# A minibinder against a profilin-like protein of *Teleopsis dalmanni*

The starting design is a 65-residue helical minibinder that lays two helices across the N- and C-terminal regions of its target, a profilin-like protein from *Teleopsis dalmanni*. All structures are computer models, and all binding effects are predicted from them rather than measured.

Target sequence: MSWQEYMDNHLLSSKCIDKACIAGLDGNVWAQSKDFAVTKDELSMLISGFENMNVLVNNGVNLAGQRFIYISGSDSIVRARLGKDGVHCMKTKQAVIVSTYNDPIQPQQVAMVVEKLGEHLLNCDY

Starting design: QSAEEREARRQFAFVKKMLKEAKEKGEKLLSPPLRYSVHMFLTDYADYPAAKIVKAMAKKFKNAQ

This is the structural model for those sequences.
């Protein structure tokens, strides 16, 4: 089983996520939605922002050429928005899960799906 | 059928298919994403009879801990 099949079954099957990416903390992509062209530079900036939120506050959360406005986060969660669309990111021990959603999807729906998956990875030391 | 039961059947079918494919390919180790899908199923559906089946299938791989 590939990381692409994993993402498709456990994340995209929820139908509340538009685009998603799972990447290593080195910025290398393990799985990526069709036409979600997140770059290594974008992922590196996002990953640094979990430790230093000012990186994301000042520069936005840039994903596939779109700039989302930072809303809130922790050492493991980043939430950002662009109008009624948004992004929910979770960092685990070895990976980052990046998920976008569009209106009328509510942020809490995406948070539940992404964080459940991220918790399972953490429980497996990923 | 409840919504939970329908989801459990869908996830069982997925995990079972992936475990069968891995065995048919002669894989000795569960790949990381398959290992985590198995763990997720056994956690989320521990009380379902399918959990015993998934556990037994996964035990045939060297890293099914």
């Amino acid at each position: 089983m590939s990381w692409q099949e994993y993402m498709d079954n456990h994340l995209l099957s929820s139908k509340c996520i538009d685009k998603a990416c799972i990447a290593g903390l080195d910025g290398n992509v393990w799985a990526q939605s069709k036409d979600f062209a997140v770059t290594k530079d974008e992922l590196s900036m996002l990953i640094s922002g979990f430790e230093n939120m000012n990186v994301l506050v000042n520069n936005g959360v840039n994903l596939a050429g779109q700039r989302f406005i930072y809303i809130s986060g922790s050492d493991s969660i980043v939430r950002a928005r662009l109008g009624k669309d948004g992004v929910h990111c979770m960092k685990t021990k070895q990976a980052v899960i990046v998920s976008t959603y569009n209106d009328p999807i509510q942020p809490q729906q995406v948070a539940m799906v992404v964080e459940k998956l991220g918790e399972h990875l953490l429980n497996c030391d990923y | 059928q409840s919504a939970e039961e329908r989801e459990a059947r869908r996830q069982f079918a997925f995990v079972k298919k992936m475990l069968k494919e891995a065995k048919e390919k002669g894989e000795k180790l569960l790949s990381p994403p398959l290992r985590y899908s198995v763990h997720m199923f056994l956690t989320d559906y521990a009380d379902y009879p399918a959990a015993k089946i998934v556990k037994a299938m996964a035990k045939k791989f060297k890293n099914a801990q």

The binder's first helix follows the target's N-terminal segment, around M1 and N9. Its second helix reaches from that segment to the target's C-terminal region, between K116 and Y126. Each step mutates the best binder so far, called the parent sequence.

## The second helix and its neighbours

The first step alters binder P33, which rests against target M1, S2, W3 and Y6; L34, which touches target M1; and Y36, which sits among target W3, Y6, L121, C124 and Y126. With P33A, L34I and Y36D together, predicted binding worsens. No reliable pose emerges, though placing aspartate among hydrophobic residues is plausibly costly.

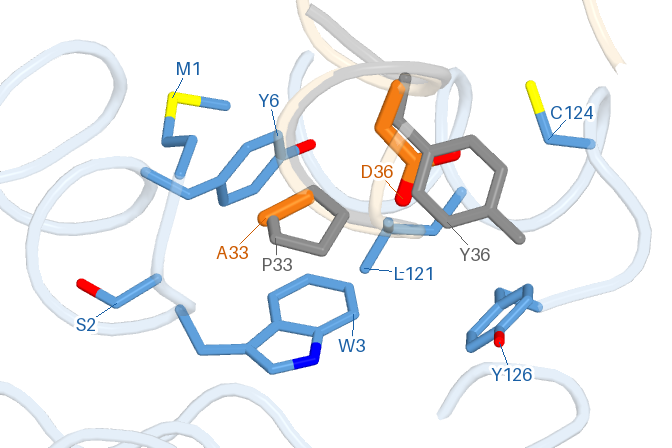
Y36D and P33A, overlaid on the parent pose near target W3, Y6 and Y126, with old side chains gray, new ones orange and target residues blue. Here and below, any dashes link polar atoms that lie close in one sampled model; some don't hold up in repeat predictions, and the text doesn't count them.

Binder Q11 hydrogen-bonds to target N9, M40 lies against target H10, L117 and H120, and D44 forms a salt bridge with target K116 and a hydrogen bond with H120. Should the binder carry Q11W, M40Q and D44E, its affinity is expected to fall. The variant's placement is uncertain, and no single mutation can be blamed.

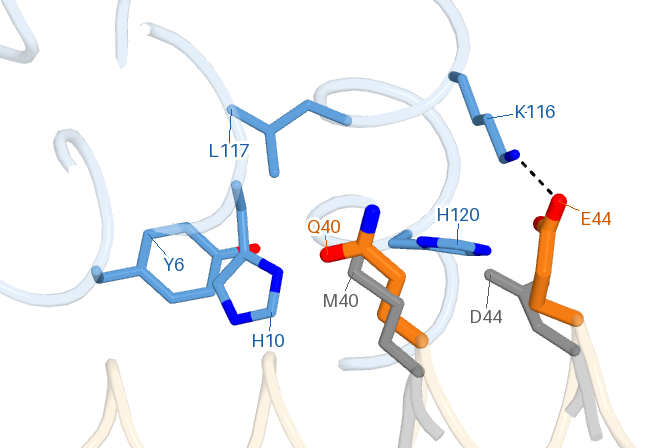
M40Q and D44E beside target H10, K116, L117 and H120.

Here F14M and Y36H are examined, replacing the ring against target M1 and N9 and the ring beside target W3 and Y6. Predicted binding is diminished. The model cannot place this binder reliably, perhaps because two hydrophobic contacts change at once.

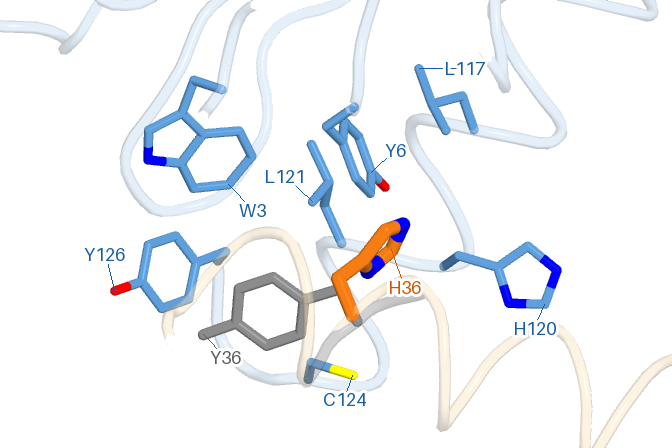
Y36H, overlaid on the parent pose among target W3, Y6, L121 and Y126.

Binder S37 hydrogen-bonds to target H10. The S37Q variant is predicted to bind worse and is dropped. Its contacts are unresolved, but glutamine may be too long for a space that suits serine.

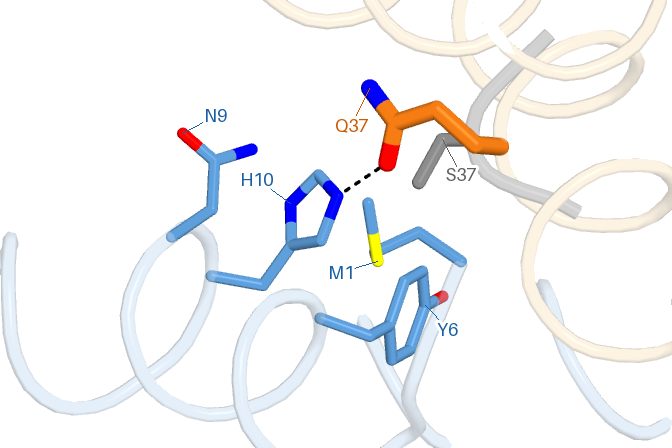
S37Q near target Y6, N9 and H10.

Q11T shortens the binder side chain that hydrogen-bonds to target N9. Following this mutation, the modelled complex is less stable and has no dependable geometry. Threonine is also polar, but may not reach the same partner.

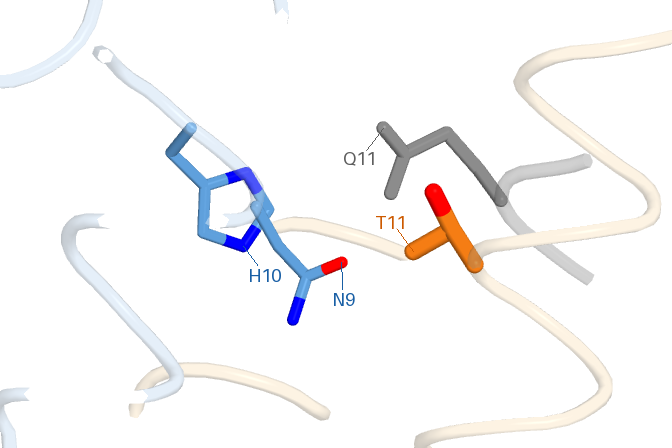
Q11T beside target N9 and H10.

The next step concerns L34P and S37A, at binder positions that meet target M1 and H10, respectively: computed binding worsens. No clear arrangement is found. Proline could distort the helix and alanine lacks serine's hydroxyl, so either might be responsible.

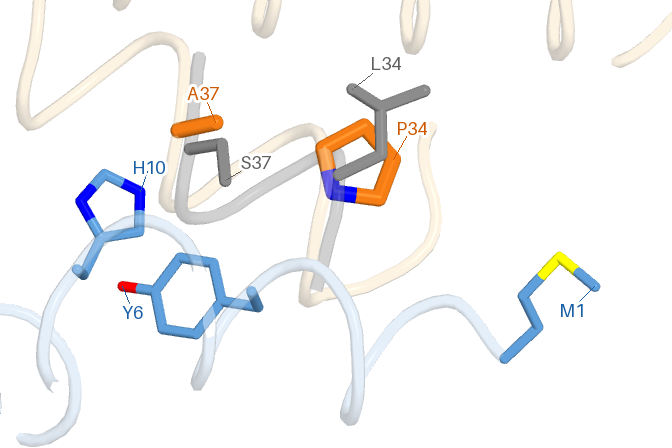
S37A and L34P near target M1, Y6 and H10.

Binder M40 covers target H10, L117 and H120. Should the binder carry M40K, its predicted affinity holds about steady, and the parent sequence is retained. Lysine touches the same three residues, although binder T43 loses contact with target H120. Its long hydrocarbon stem probably stands in for methionine.

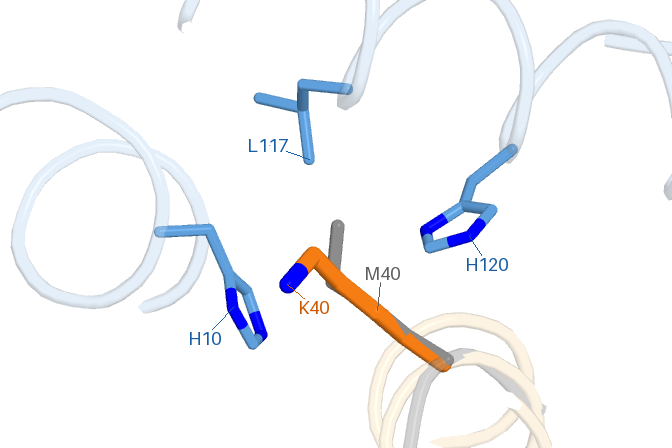
M40K against target H10, L117 and H120.

## The flanks, from target M1 to the C-terminal region

Here F14L is examined, removing the aromatic ring that lies on target M1 and N9. Predicted binding is diminished by it. There is no trustworthy pose to inspect, but leucine may fit this surface less closely than phenylalanine.

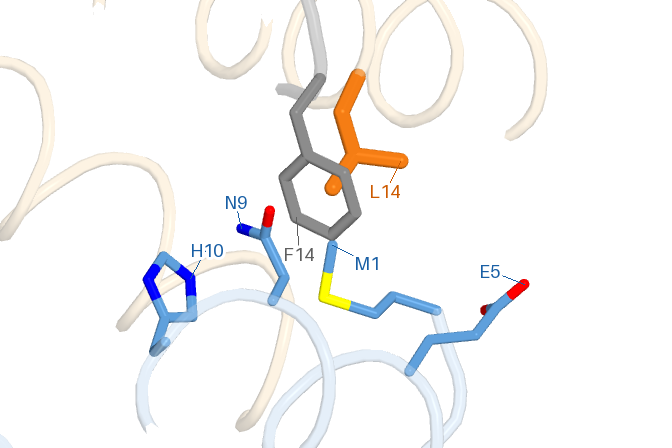
F14L near target M1, E5 and N9.

Binder P32 begins the second helix, against target Y126. The P32Y variant binds worse in the prediction and is discarded. Its docking is unresolved; a compact proline may both start the helix and fit the target's ring better than a bulky tyrosine.

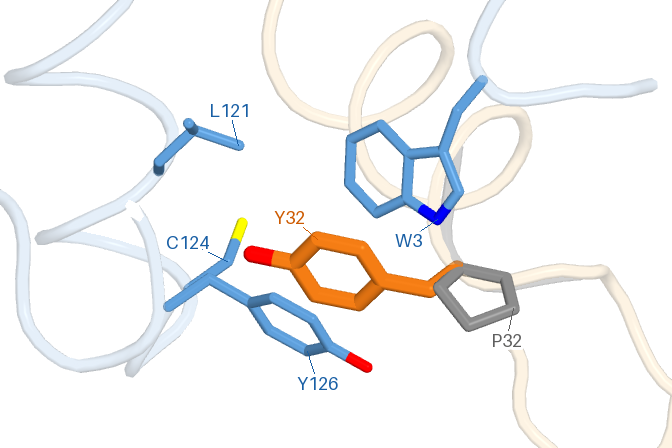
P32Y, overlaid on the parent pose near target W3 and Y126.

Binder M18 touches target M1, while binder D44 engages target K116 and H120. Following M18H and D44E, the complex is predicted to be more stable, and both enter the parent sequence. Histidine still touches M1, and glutamate keeps the salt bridge and hydrogen bond. Binder E21 also no longer lies close to the like-charged target E5. Reduced repulsion or glutamate's longer reach could help, but the two mutations' contributions cannot be separated.

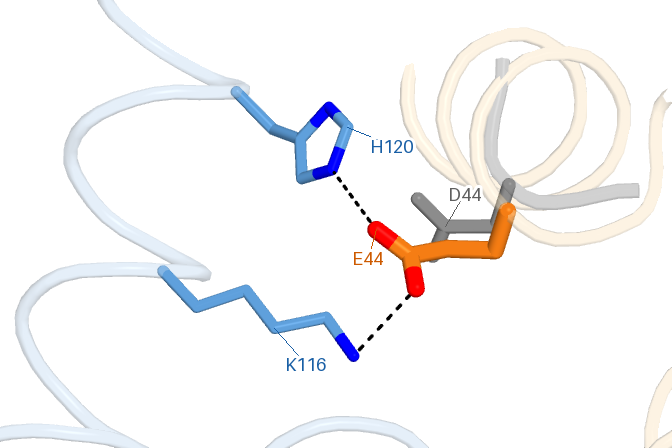
D44E facing target K116 and H120.

It is F14Y that comes next, adding a hydroxyl to the ring on target M1 and N9: predicted binding worsens sharply. The binder finds no convincing position. Together with the leucine result, this suggests a site sensitive to both shape and polarity.

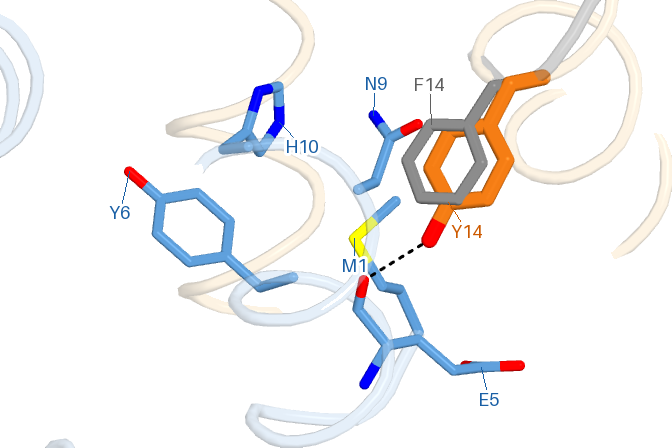
F14Y near target M1, E5, Y6 and N9.

Binder R10 hydrogen-bonds to target N9 and S13, and binder P33 nestles against the target's first three residues and Y6. Should the binder carry R10H and P33M, its affinity is expected to fall steeply. The new contacts cannot be assigned; histidine's shorter reach and crowding by methionine are both possible causes.

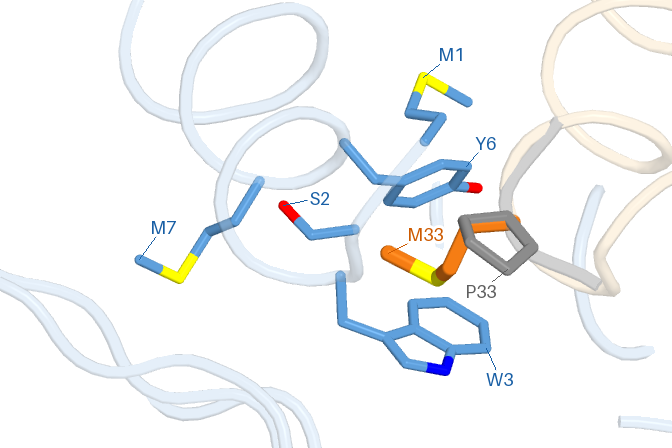
P33M, overlaid on the parent pose beside target M1, S2, W3 and Y6.

Here F14M and E44R are examined, changing the binder's contact with target M1 and N9 and its pairing with target K116 and H120. Computed binding is greatly diminished, leaving no credible pose. Arginine would put a positive charge beside K116, and the loss of phenylalanine may add to the cost.

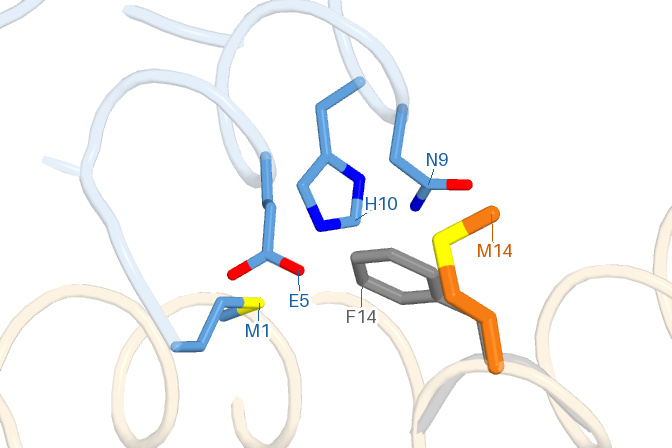
F14M, overlaid on the parent pose near target M1 and N9.

## The pocket between the target's termini and its rim

This step combines H18K, Y36F and I53E. In the parent sequence, H18 touches target M1, Y36 occupies the pocket lined by target W3, Y6, L121, C124 and Y126, and I53, on the third helix, makes no persistent target contact. The variant is predicted to bind far better and becomes the parent sequence.

Binder K18 keeps the M1 contact and adds a salt bridge to target E5, F36 touches the same pocket residues, and E53 still has no lasting partner on the target. The new charge pair and the removal of a hydroxyl from a largely nonpolar pocket are plausible contributors, though none of the three mutations is tested alone.

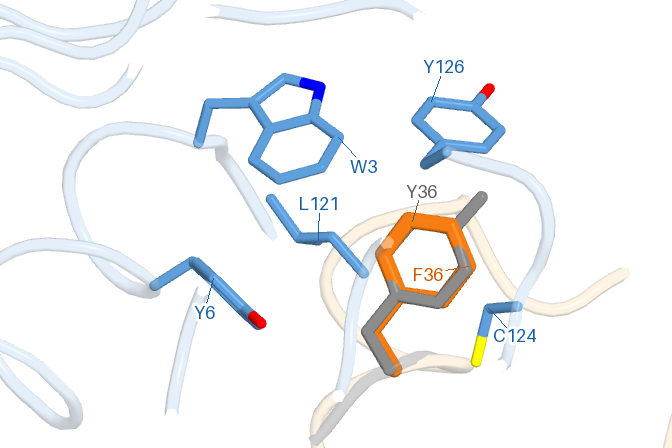
Y36F among target W3, Y6, L121, C124 and Y126.

Binder K18 now pairs with target E5, F36 fills the pocket, and M40 meets target Y6, H10, L117 and H120. Following K18E, F36Y and M40E, the modelled complex is much less stable. The binder adopts a different pose, in which neither glutamate holds a target contact and Y36 touches only target M1. Repulsion from E5 and an acid on a partly hydrophobic patch may both disfavor the original arrangement.

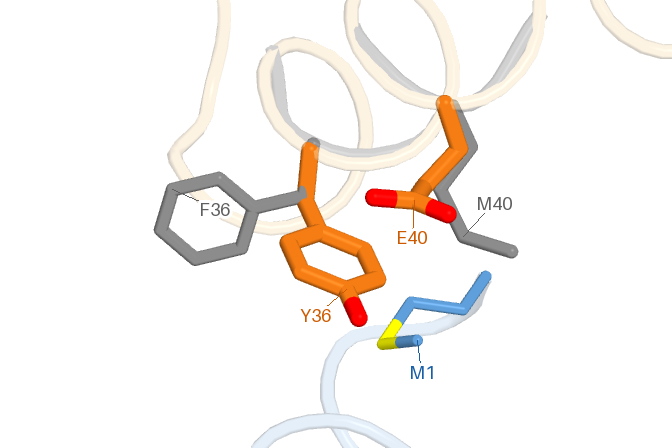
F36Y and M40E with target M1, the parent binder overlaid on the new pose.

The next pair, R10L and Q11L, replaces the binder's hydrogen-bonding partners for target N9 and S13: predicted binding worsens markedly. Binder L10 makes no consistent contact, while L11 rests on target H10. Binder F14 gains target E5 and Y6, F36 trades target Y126 for L117, and M40 loses target L117. The rearranged packing apparently fails to compensate for the missing hydrogen bonds.

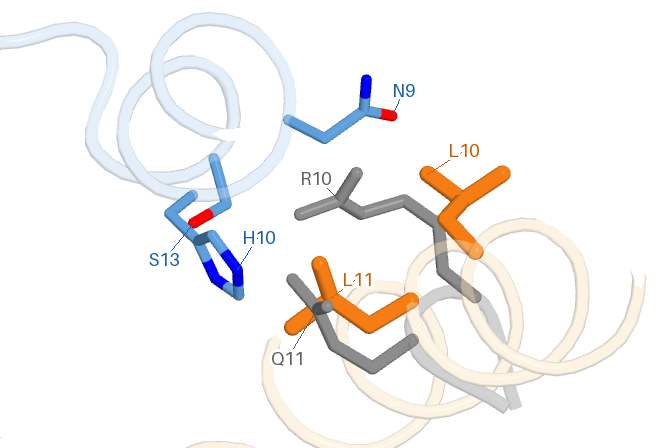
Q11L and R10L near target N9, H10 and S13.

Binder F36 contacts target W3, Y6, L121, C124 and Y126. Should the binder carry F36I, its predicted affinity rises, and the mutation is carried forward. Isoleucine keeps these partners and adds target H120. Nearby, binder R35 gains a hydrogen bond to the backbone of target C124, and binder H39 reaches target N123. The smaller, branched side chain may fit the pocket more closely.

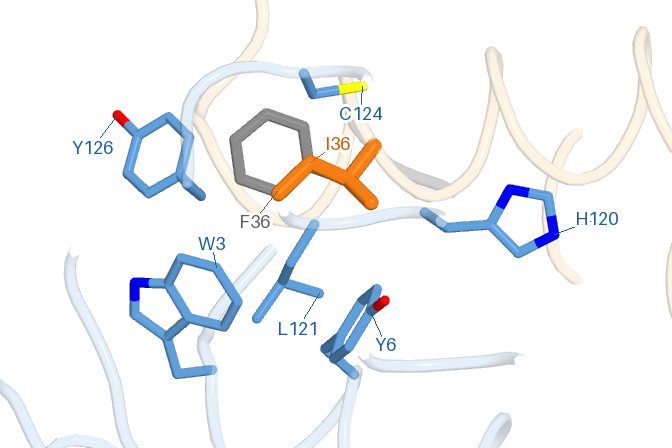
F36I among target W3, Y6, H120, L121, C124 and Y126.

Here S31K is examined, at a binder loop position that hydrogen-bonds to the backbone of target M1. Predicted binding is essentially unaffected, and the parent sequence stands. Lysine finds no stable partner, and the contacts just gained by binder R35, I36 and H39 disappear. The contacts do not explain why these losses cost so little.

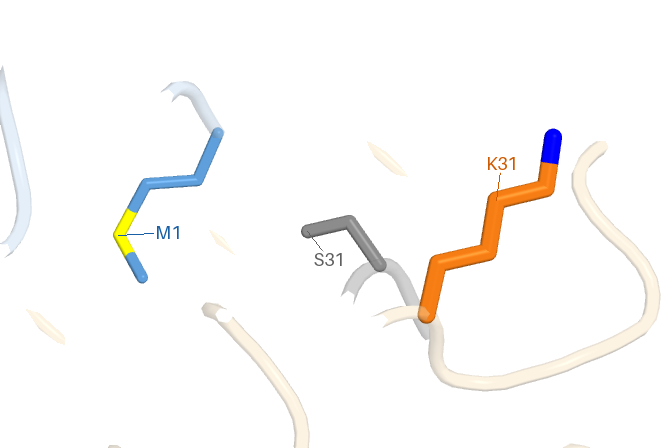
S31K beside target M1.

## What the target favors

The best design carries M18K, Y36I, D44E and I53E relative to the start. It is predicted to bind far better than the starting design, and its interface is modelled with confidence.

Final design: QSAEEREARRQFAFVKKKLKEAKEKGEKLLSPPLRISVHMFLTEYADYPAAKEVKAMAKKFKNAQ

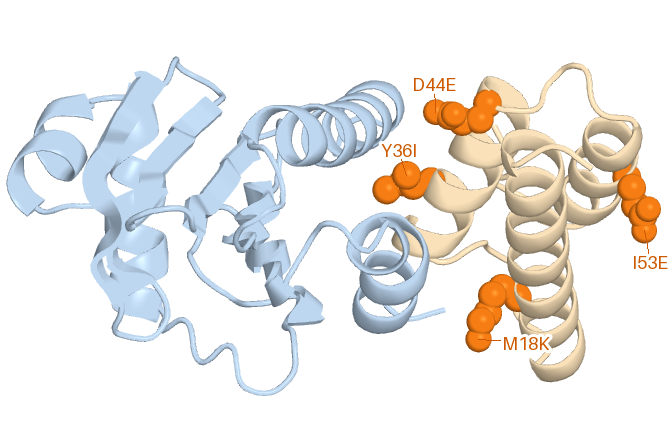
The final complex, with the target pale blue, the binder pale orange and side chains that differ from the start as orange spheres.

On the binder's second helix, the predictions favor a nonpolar residue at position 36, with isoleucine ahead of phenylalanine in the pocket between the target's termini. Around it they favor proline at 32, serine at 37 facing target H10, and a long side chain at 40, where methionine and lysine perform similarly. Proline at 33, leucine at 34 and glutamate at 44, opposite target K116, are supported only by combined mutations.

On the first helix, they favor phenylalanine at 14, long polar residues at 10 and 11 for target N9 and S13, and probably lysine at 18 opposite target E5. They argue against leucine or tyrosine at 14 and against bulkier residues at 32 or 37. Less directly, they disfavor acids at 36 or 40, and charges at 18 or 44 that match those facing them on the target.